Target, a PHP domain-containing protein from Chloroflexota (possibly one domain of it): MLIDLHCHTKVHSACSALTPEALVRAARARGLDGVCITEHDALWQLADIELLAAAMDFVVLRGIEVTTEVGHVLVYGVSLHDPAMATLDELHRIVRAEGGLMYLAHPSRRYGTLPPADLAAVFDSVEVQNGTEGMLQNDNAALLARGLALPGIGGSDSHGVREVGVCATEFEDDVRDEASFLRAMRAGRYAARRL

Starting binder, a nanobody: QVQLVESGGGLVQPGGSLRLSCAASGFTLSDYLMSWVRQAPGEGFEWVSSIVLYVAFHDGDSAKGRFTTSRDDAKNTLYLQMSNLQPEDTGVYYCATEDPKGRPREYDSWGQGTQVTVSS

Predicted structure:
């Protein structure tokens, strides 16, 4: 299954021009099997995700792109966004308490504060194919994940229709809903793709 | 033209320290995965460490908390700080680039190497 794990909509991401419906249509037209909406510092209510998925007859999932002092962190498997997540230490504590996952987004971007040297102590993996990054940046992210012996994810980081699905994650396991998504993510049987 | 020039090797006693340098020209070092690789006399090449982005990796056996890999972007230079050196660390030390499309530990460009000799 091909799922775009990093998408923004205008519902909670001011920088995005995508309506949720336009996101799903673009993903379907590109041959994706699903999308994961990861708004800036906001989490969609699960009921709203389920309504959108049912209305569009498509796999729609949720996460957060959290802004921290070390950069953006993709978060999956938490029940709400908490403003305390803006610091990496508090984010790590909250995510671990809920049994969630946190991935370092587009690790080739520079930030004022560097991530911890032992990434595997904090992050469950990294985004190795980001649709807004160049080939060199994505190749370096993939080499980082390989050096850590971690799988990597792919996402478009889409803010407009043309960007949707240019990068995605291919899962071996079946993904239908949040529960099966989190199981598939924890199983690690996936690979990042540029499409 | 891409060039990598290693320096800072020499003769040291067991327990001693060295800092190796690798000056890069013709490309921006921080845009690539950079590695330190060594070759003992009569042996094959052994991976020592790599650095990509802001993260360094070390071979668990050779590192054992003795080696630190760093980069100075302003000088376009890679460093290997070695401490508590032992005779088994003797060899020629190279810096190299790794092809991101190639097999792991397949190196594209190499320096000429710098000799490290650890003996009493």
């Amino acid at each position: 299954m091909l799922i775009d794990l990093h998408c923004h909509t205008k519902v909670h991401s001011a920088c995005s021009a995508l309506t949720p419906e336009a996101l799903v249509r673009a993903a379907r037209a590109r041959g994706l099997d699903g999308v994961c909406i990861t708004e800036h510092d906001a989490l969609w209510q699960l009921a709203d995700i389920e309504l959108l998925a049912a209305a569009m007859d498509f796999v729609v999932l949720r996460g957060i792109e959290v802004t921290t002092e070390v950069g953006h962190v993709l978060v999956y498997g938490v029940s709400l966004h908490d403003p305390a997540m803006a610091t990496l230490d508090e984010l790590h504590r909250i995510v671990r308490a809920e049994g969630g996952l946190m991935y370092l987004a587009h690790p080739s971007r520079r930030y004022g504060t560097l991530p911890p040297a032992d990434l595997a102590a904090v992050f469950d993996s990294v985004e190795v194919q980001n649709g807004t990054e160049g080939m060199l940046q994505n190749d370096n992210a993939a080499l980082l994940a390989r050096g850590l012996a971690l799988p990597g994810i792919g996402g478009s980081d889409s803010h407009g229709v043309r960007e949707v699905g240019v990068c995605a994650t291919e899962f071996e396991d079946d993904v239908r809903d949040e529960a099966s998504f989190l199981r598939a993510m924890r199983a690690g049987r996936y690979a990042a793709r540029r499409l | 033209q891409v060039q990598l020039v290693e320096s800072g090797g020499g003769l040291v006693q067991p327990g001693g320290s060295l800092r190796l340098s690798c000056a890069a020209s013709g490309f921006t070092l921080s845009d690539y995965l950079m590695s330190w690789v060594r070759q003992a006399p009569g042996e094959g090449f052994e991976w020592v460490s790599s650095i990509v982005l802001y993260v360094a990796f070390h071979d668990g056996d050779s590192a054992k908390g003795r080696f630190t890999t760093s980069r100075d972007d302003a000088k376009n230079t890679l460093y290997l700080q070695m401490s508590n050196l032992q005779p088994e660390d003797t060899g020629v030390y190279y810096c190299a680039t790794e092809d991101p499309k190639g097999r792991p530990r397949e190196y594209d460009s190499w320096g000429q190497g710098t000799q490290v000799t650890v003996s009493s």

The target site joins helical residues, including Asn140, Leu143, Leu144 and Arg146, to a loop region around Pro107 and Leu114. All structures are computed, and each effect on binding is judged from a model's assessment of the interface, not measured. Numbering is sequential along each chain. Replaced residues are always the binder's, and their contact partners are the target's. Each variant is built on the best design so far, the incumbent.

The first variant combines Leu53Phe and Tyr54Phe in CDR2 with Pro100Glu in CDR3. Leu53 touches target Pro107, Ser108 and Leu144, Tyr54 touches Arg110 and Leu114, and Pro100 touches Asp139 and Leu143. This binder is predicted to hold the target less well than the starting design. No reliable pose emerges, possibly in part because Asp139 repels the glutamate.

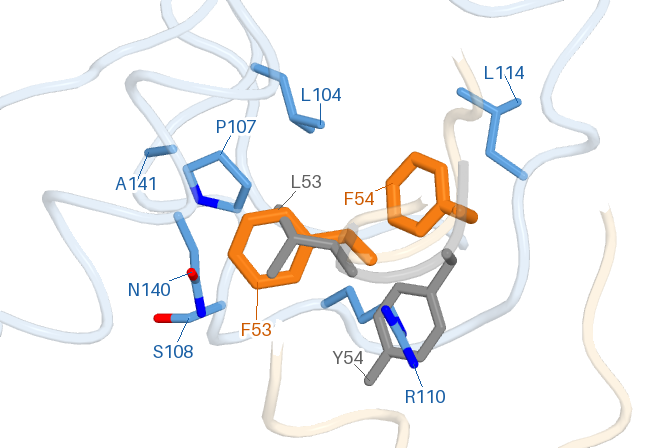
Leu53Phe and Tyr54Phe near Pro107 and Leu114, with old side chains gray, new ones orange and target residues blue. Each close-up shows one of several predicted models, with close polar atoms joined by dashes; only those that persist from model to model count as bonds in the text.

Tyr54Asp comes with Asp31Lys and Leu33Ile in CDR1, where Asp31 contacts target Leu136 and Asn140 and Leu33 rests on Leu143. The computed verdict is weaker binding. Placement is uncertain, and aspartate may suit Leu114 poorly.

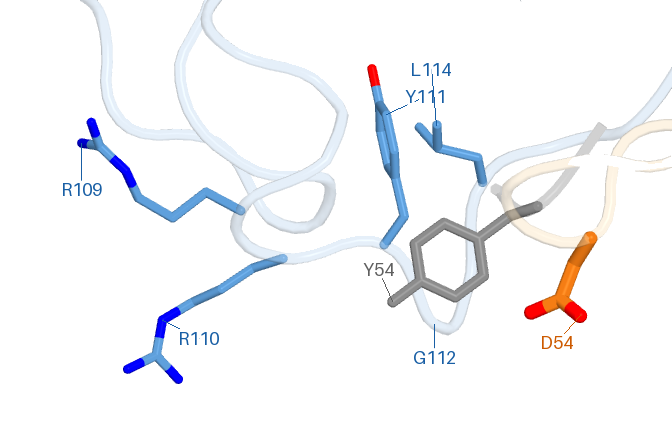
Tyr54Asp near target Arg110 and Leu114.

Leu33Gly removes the side chain on target Leu143, Glu98Asp shortens one salt-bridged to Arg146, and Asp99Gln changes one without steady contacts. According to the model, binding likely improves, and this variant becomes the incumbent. Gly33 grazes Asn140 and Leu143, Asp98 lies against Leu143, and Gln99 makes a backbone hydrogen bond with Arg146. Binder Tyr32 gains Leu136, while Leu53 loses Leu144. Less bulk may let the loops settle against the helix, though no replacement is isolated.

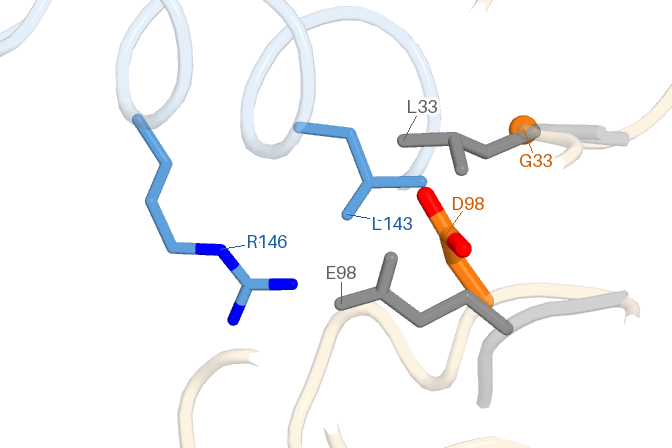
Leu33Gly and Glu98Asp beside target Leu143 and Arg146.

Tyr32Leu, Gly33Arg and Gly102Asn alter the ring on target Leu136, the glycine near Leu143 and a glycine hydrogen-bonded through backbone to Arg146. The variant is expected to bind far worse than the incumbent. It has no dependable pose, perhaps because arginine crowds the helix.

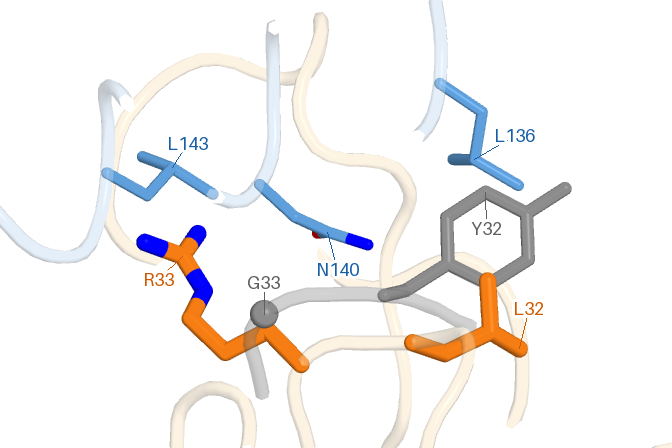
Gly33Arg and Tyr32Leu near target Leu136, Asn140 and Leu143.

Val52His, Tyr54Val and Val55Met reshape CDR2. Val52 meets target Asn140, Leu143 and Leu144, Tyr54 now meets Leu114, Pro115 and Leu119, and Val55 meets Leu119 and Leu144. The prediction is much weaker binding. The model cannot place the binder confidently, and enlarging both valines while removing the ring may spoil the hydrophobic fit.

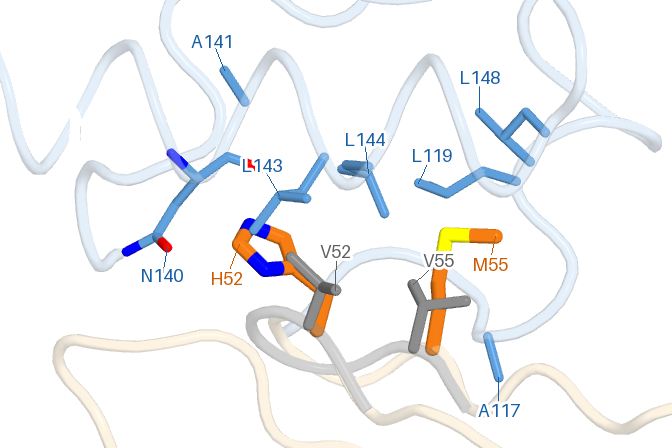
Val55Met and Val52His, overlaid on the earlier pose, near target Leu119 and Leu144.

Asp31Leu, Val52Ile and Tyr54Met change residues lying against target Leu136, Leu143 and Leu114, respectively. The model suggests that binding falls sharply. With no settled pose the cause is unclear, but hydrophobicity alone appears insufficient.

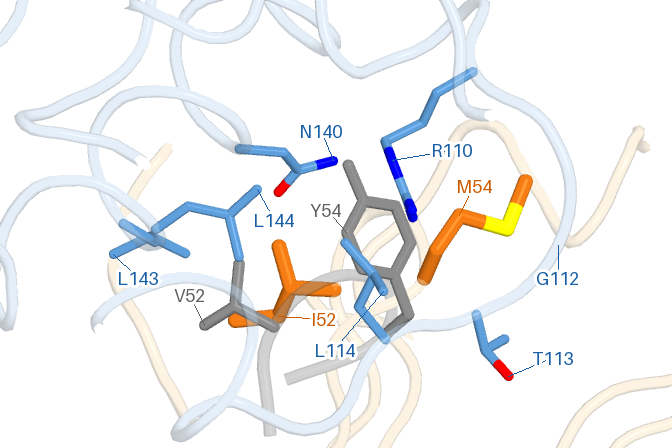
Val52Ile and Tyr54Met near target Leu114, Leu143 and Leu144.

Gly33Ser alone adds a small side chain where glycine skims target Asn140 and Leu143. This binder is predicted to attach far less well than the incumbent. Its pose is unresolved, suggesting a need for glycine's minimal size or backbone freedom.

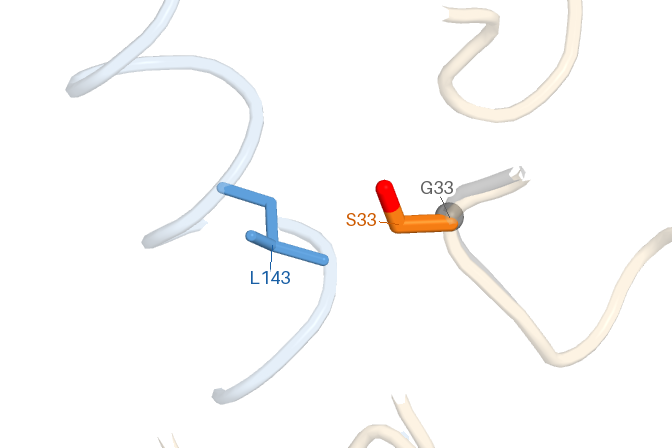
Gly33Ser, overlaid on the earlier pose, beside target Leu143.

Val52Thr swaps a methyl for a hydroxyl against target Asn140, Leu143 and Leu144. The computed result is a large loss of binding. No trustworthy pose remains. Since the shapes are similar, the likely cost is burying a polar group beside the leucines.

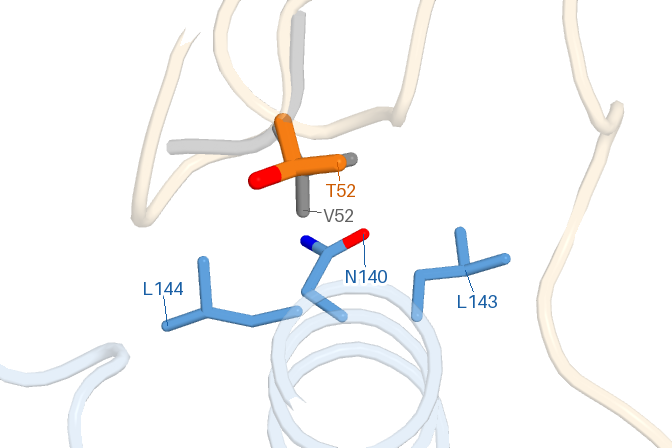
Val52Thr, overlaid on the earlier pose, with target Asn140, Leu143 and Leu144.

Tyr54Trp enlarges the ring resting on target Leu114, Pro115 and Leu119. By the model's account it greatly enhances binding, and it is carried forward. Trp54 keeps those partners, adds Leu104, Pro107 and Ala117, and hydrogen-bonds to the Pro115 backbone, although binder Phe57 loses Leu148. The indole probably fills this hydrophobic recess better, with its NH anchoring the ring.

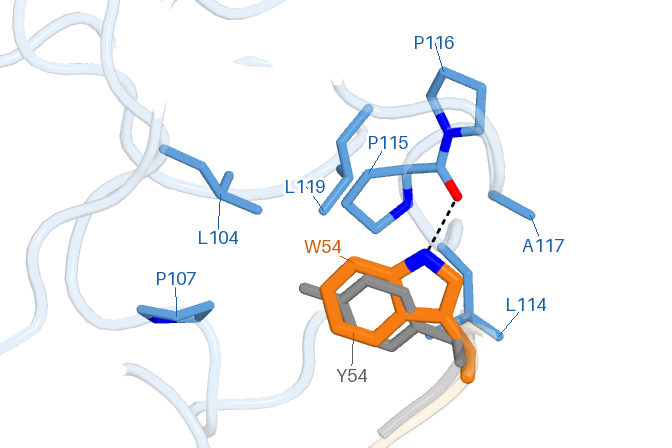
Tyr54Trp among target Leu104, Leu114, Pro115 and Leu119.

Asp31Ser, Tyr32His and Phe57Leu replace a residue hydrogen-bonded to target Asn140, a ring on Leu136 and a ring on Leu144 and Gly147. The variant is modelled as binding far worse than the incumbent. Ser31 keeps the backbone bond, but His32 only brushes Leu136 and Asn140, and Leu57 loses Leu144. Reduced hydrophobic packing is a plausible cause.

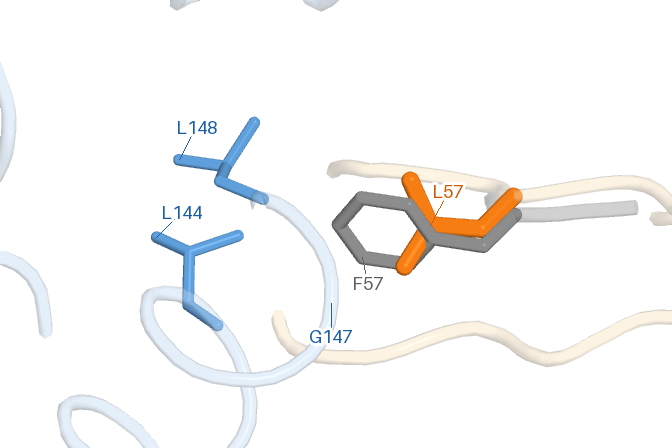
Phe57Leu beside target Leu144, Gly147 and Leu148.

Ser30Thr and Gly33Val alter residues lightly touching target Asn140, and Gly102Ser alters the glycine earlier bonded to Arg146. Predicted binding is much worse. Thr30 and Val33 make only glancing contacts, and Ser102 has no steady partner. Binder Val55 loses Leu119 and Asp98 loses Leu143, while Phe57 regains Leu148 and Asp73 pairs with Arg110. Replacing the glycines may shift the whole binder.

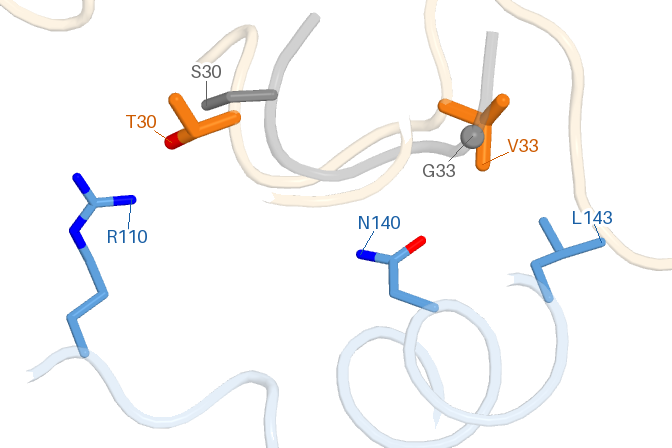
Gly33Val and Ser30Thr near target Arg110, Asn140 and Leu143.

Gly33Leu and Trp54Tyr restore starting residues by target Leu143 and Pro115, while Lys101Tyr replaces a lysine grazing Met135 and Asp139. The model indicates greatly diminished binding. Docking is uncertain, plausibly because bulk returns at position 33 and the indole is gone.

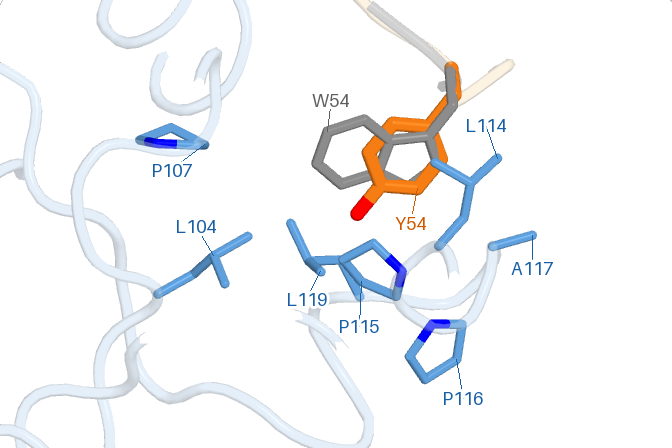
Trp54Tyr among target Leu104, Pro115 and Leu119.

Leu29Val, at a position without steady contacts, accompanies Phe57Leu against target Leu144 and Gly147 and Lys101Glu near Met135 and Asp139. This binder is expected to hold less well than the incumbent. Val29 and Glu101 have no lasting partners, Leu57 retains only Gly147, and binder Trp54 loses Ala117. The missing Leu144 contact may again matter.

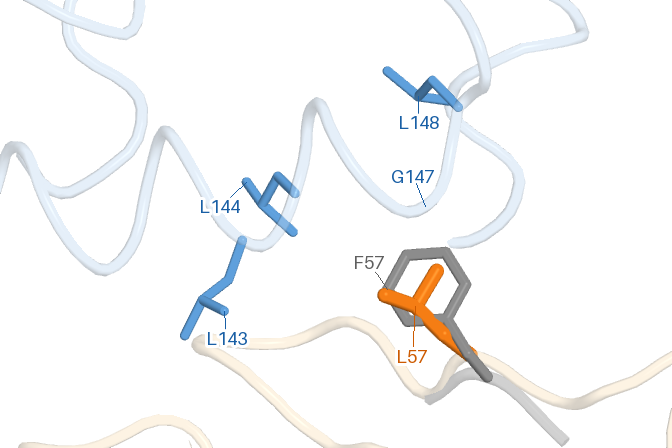
Phe57Leu near target Leu144 and Gly147.

Asp31Ala, Lys101Glu and Glu106Arg change a residue bonded to target Asn140, one skimming Met135 and Asp139, and one without steady contacts. The computed verdict is much stronger binding, making this the incumbent. Ala31 keeps the backbone bond, Glu101 has no stable partner, and Arg106 lies against Arg146 despite their like charges. Binder Asp98 gains a salt bridge to Arg146, Pro100 reaches Ala142, and Arg103 reaches Met135. A better seated CDR3 may explain the gain, which cannot be assigned to one replacement.

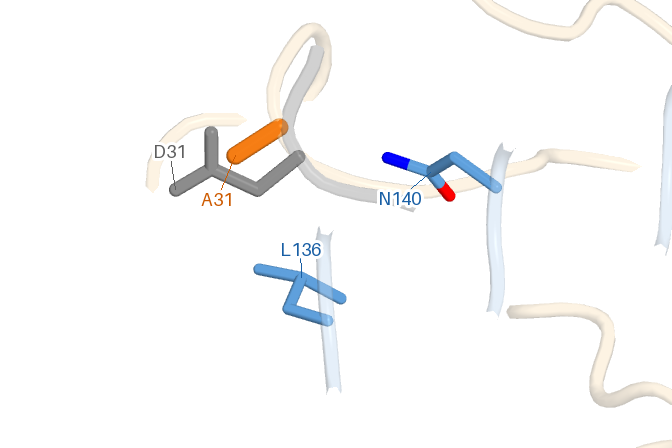
Asp31Ala beside target Leu136 and Asn140.

Asp98Glu lengthens the acid touching target Leu143 and Arg146. According to the model, it likely weakens binding. Both contacts persist, but binder Trp54 loses its packing with Leu104 and Leu114, and its hydrogen bond moves from Pro115 to Leu114. Although binder Val55 gains Pro116 and Phe57 gains Leu148, the extra methylene may tilt the binder and unseat the indole.

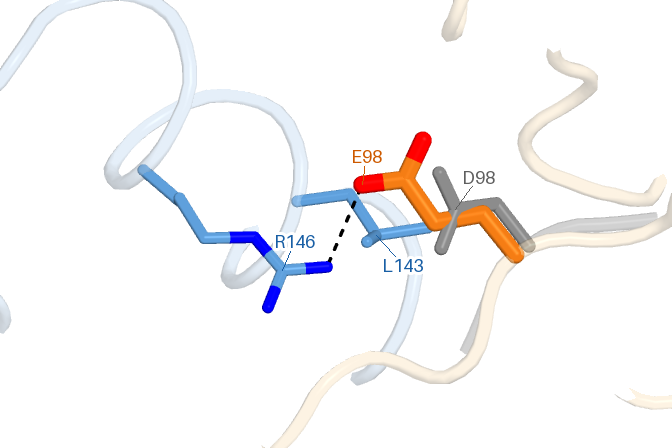
Asp98Glu beside target Leu143 and Arg146.

Gly33Leu, Trp54Tyr and Arg106Glu revert the glycine now hydrogen-bonded to target Asn140, the indole on Pro115 and the arginine on Arg146. The variant is predicted to bind far more weakly than the incumbent. No convincing pose is found, possibly because all three loops are disturbed together.

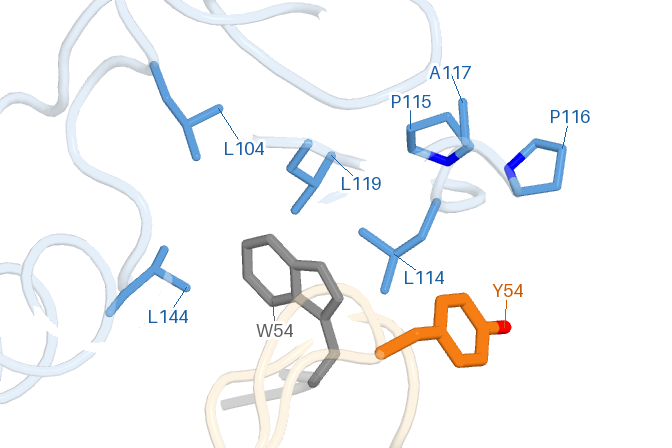
Trp54Tyr near target Leu114, Pro115 and Leu119.

Leu53Asn, Trp54Thr and Pro100Val replace residues whose target partners include Pro107, Leu114 and Ala142, respectively. The prediction is a steep drop in binding. The binder's position is undefined, probably reflecting lost hydrophobic surface in CDR2.

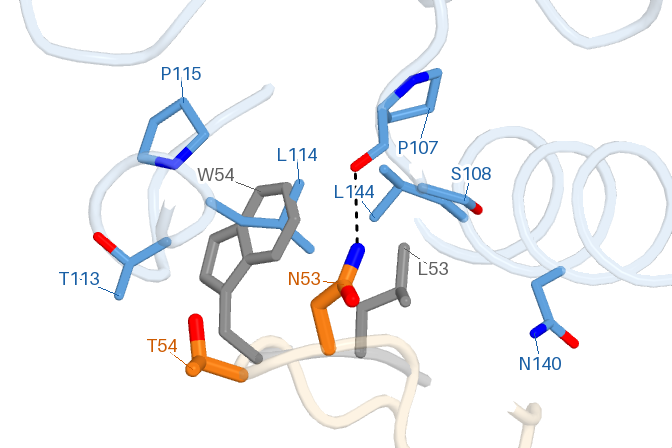
Trp54Thr and Leu53Asn near target Pro107, Leu114 and Leu144.

Phe57Tyr, Pro100Ile and Arg103Tyr alter the ring on target Leu144 and Gly147, the proline on Asp139, Ala142 and Leu143, and the arginine that touches Met135 and salt-bridges Asp139. The model points to much poorer binding. Tyr57 trades packing for a hydrogen bond to the Leu144 backbone, Ile100 keeps its partners, and Tyr103 disengages. Binder Leu53 loses Pro107 and Arg106 leaves Arg146. The lost salt bridge and packing may both contribute.

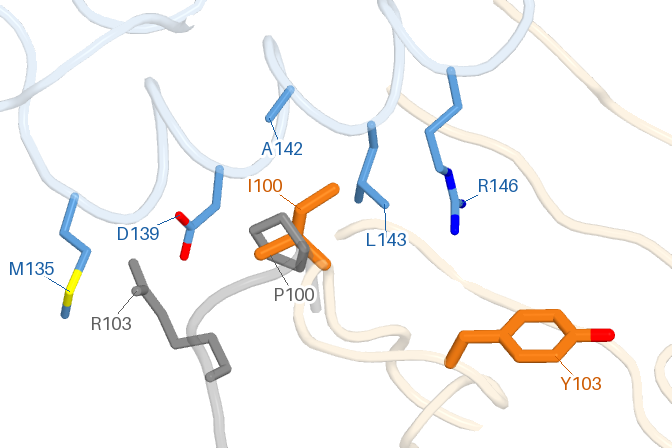
Pro100Ile and Arg103Tyr near target Met135, Asp139 and Leu143.

The best design overall, predicted to bind far better than the start, carries Asp31Ala, Leu33Gly, Tyr54Trp, Glu98Asp, Asp99Gln, Lys101Glu and Glu106Arg: QVQLVESGGGLVQPGGSLRLSCAASGFTLSAYGMSWVRQAPGEGFEWVSSIVLWVAFHDGDSAKGRFTTSRDDAKNTLYLQMSNLQPEDTGVYYCATDQPEGRPRRYDSWGQGTQVTVSS

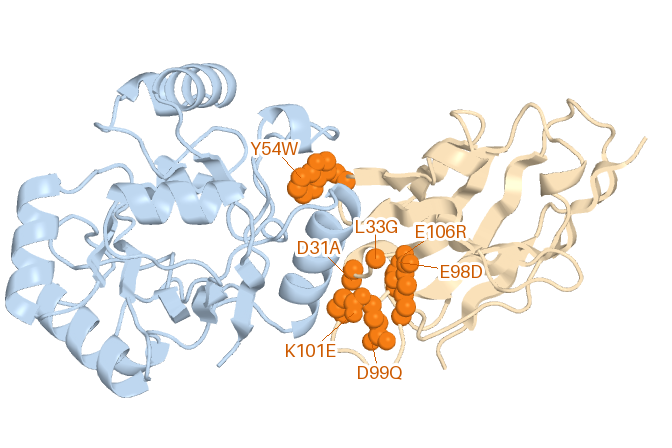
The final complex, with the target pale blue, the binder pale orange and side chains that differ from the start as orange spheres.

Against this target, the predictions favor a hydrophobic CDR2, with Trp54 in the recess around target Pro115 and Val52 against the helical leucines. They also favor binder Gly33 beside the helix and the short Asp98 opposite target Arg146. Single replacements support these four choices. Combined replacements suggest, less firmly, keeping binder Tyr32, Leu53, Val55, Phe57 and Pro100 for packing, Arg103 opposite target Asp139, and the set of Ala31, Glu101 and Arg106. The predictions disfavor a side chain at binder position 33, polarity at 52, smaller residues at 54 or 57, and a longer acid at 98.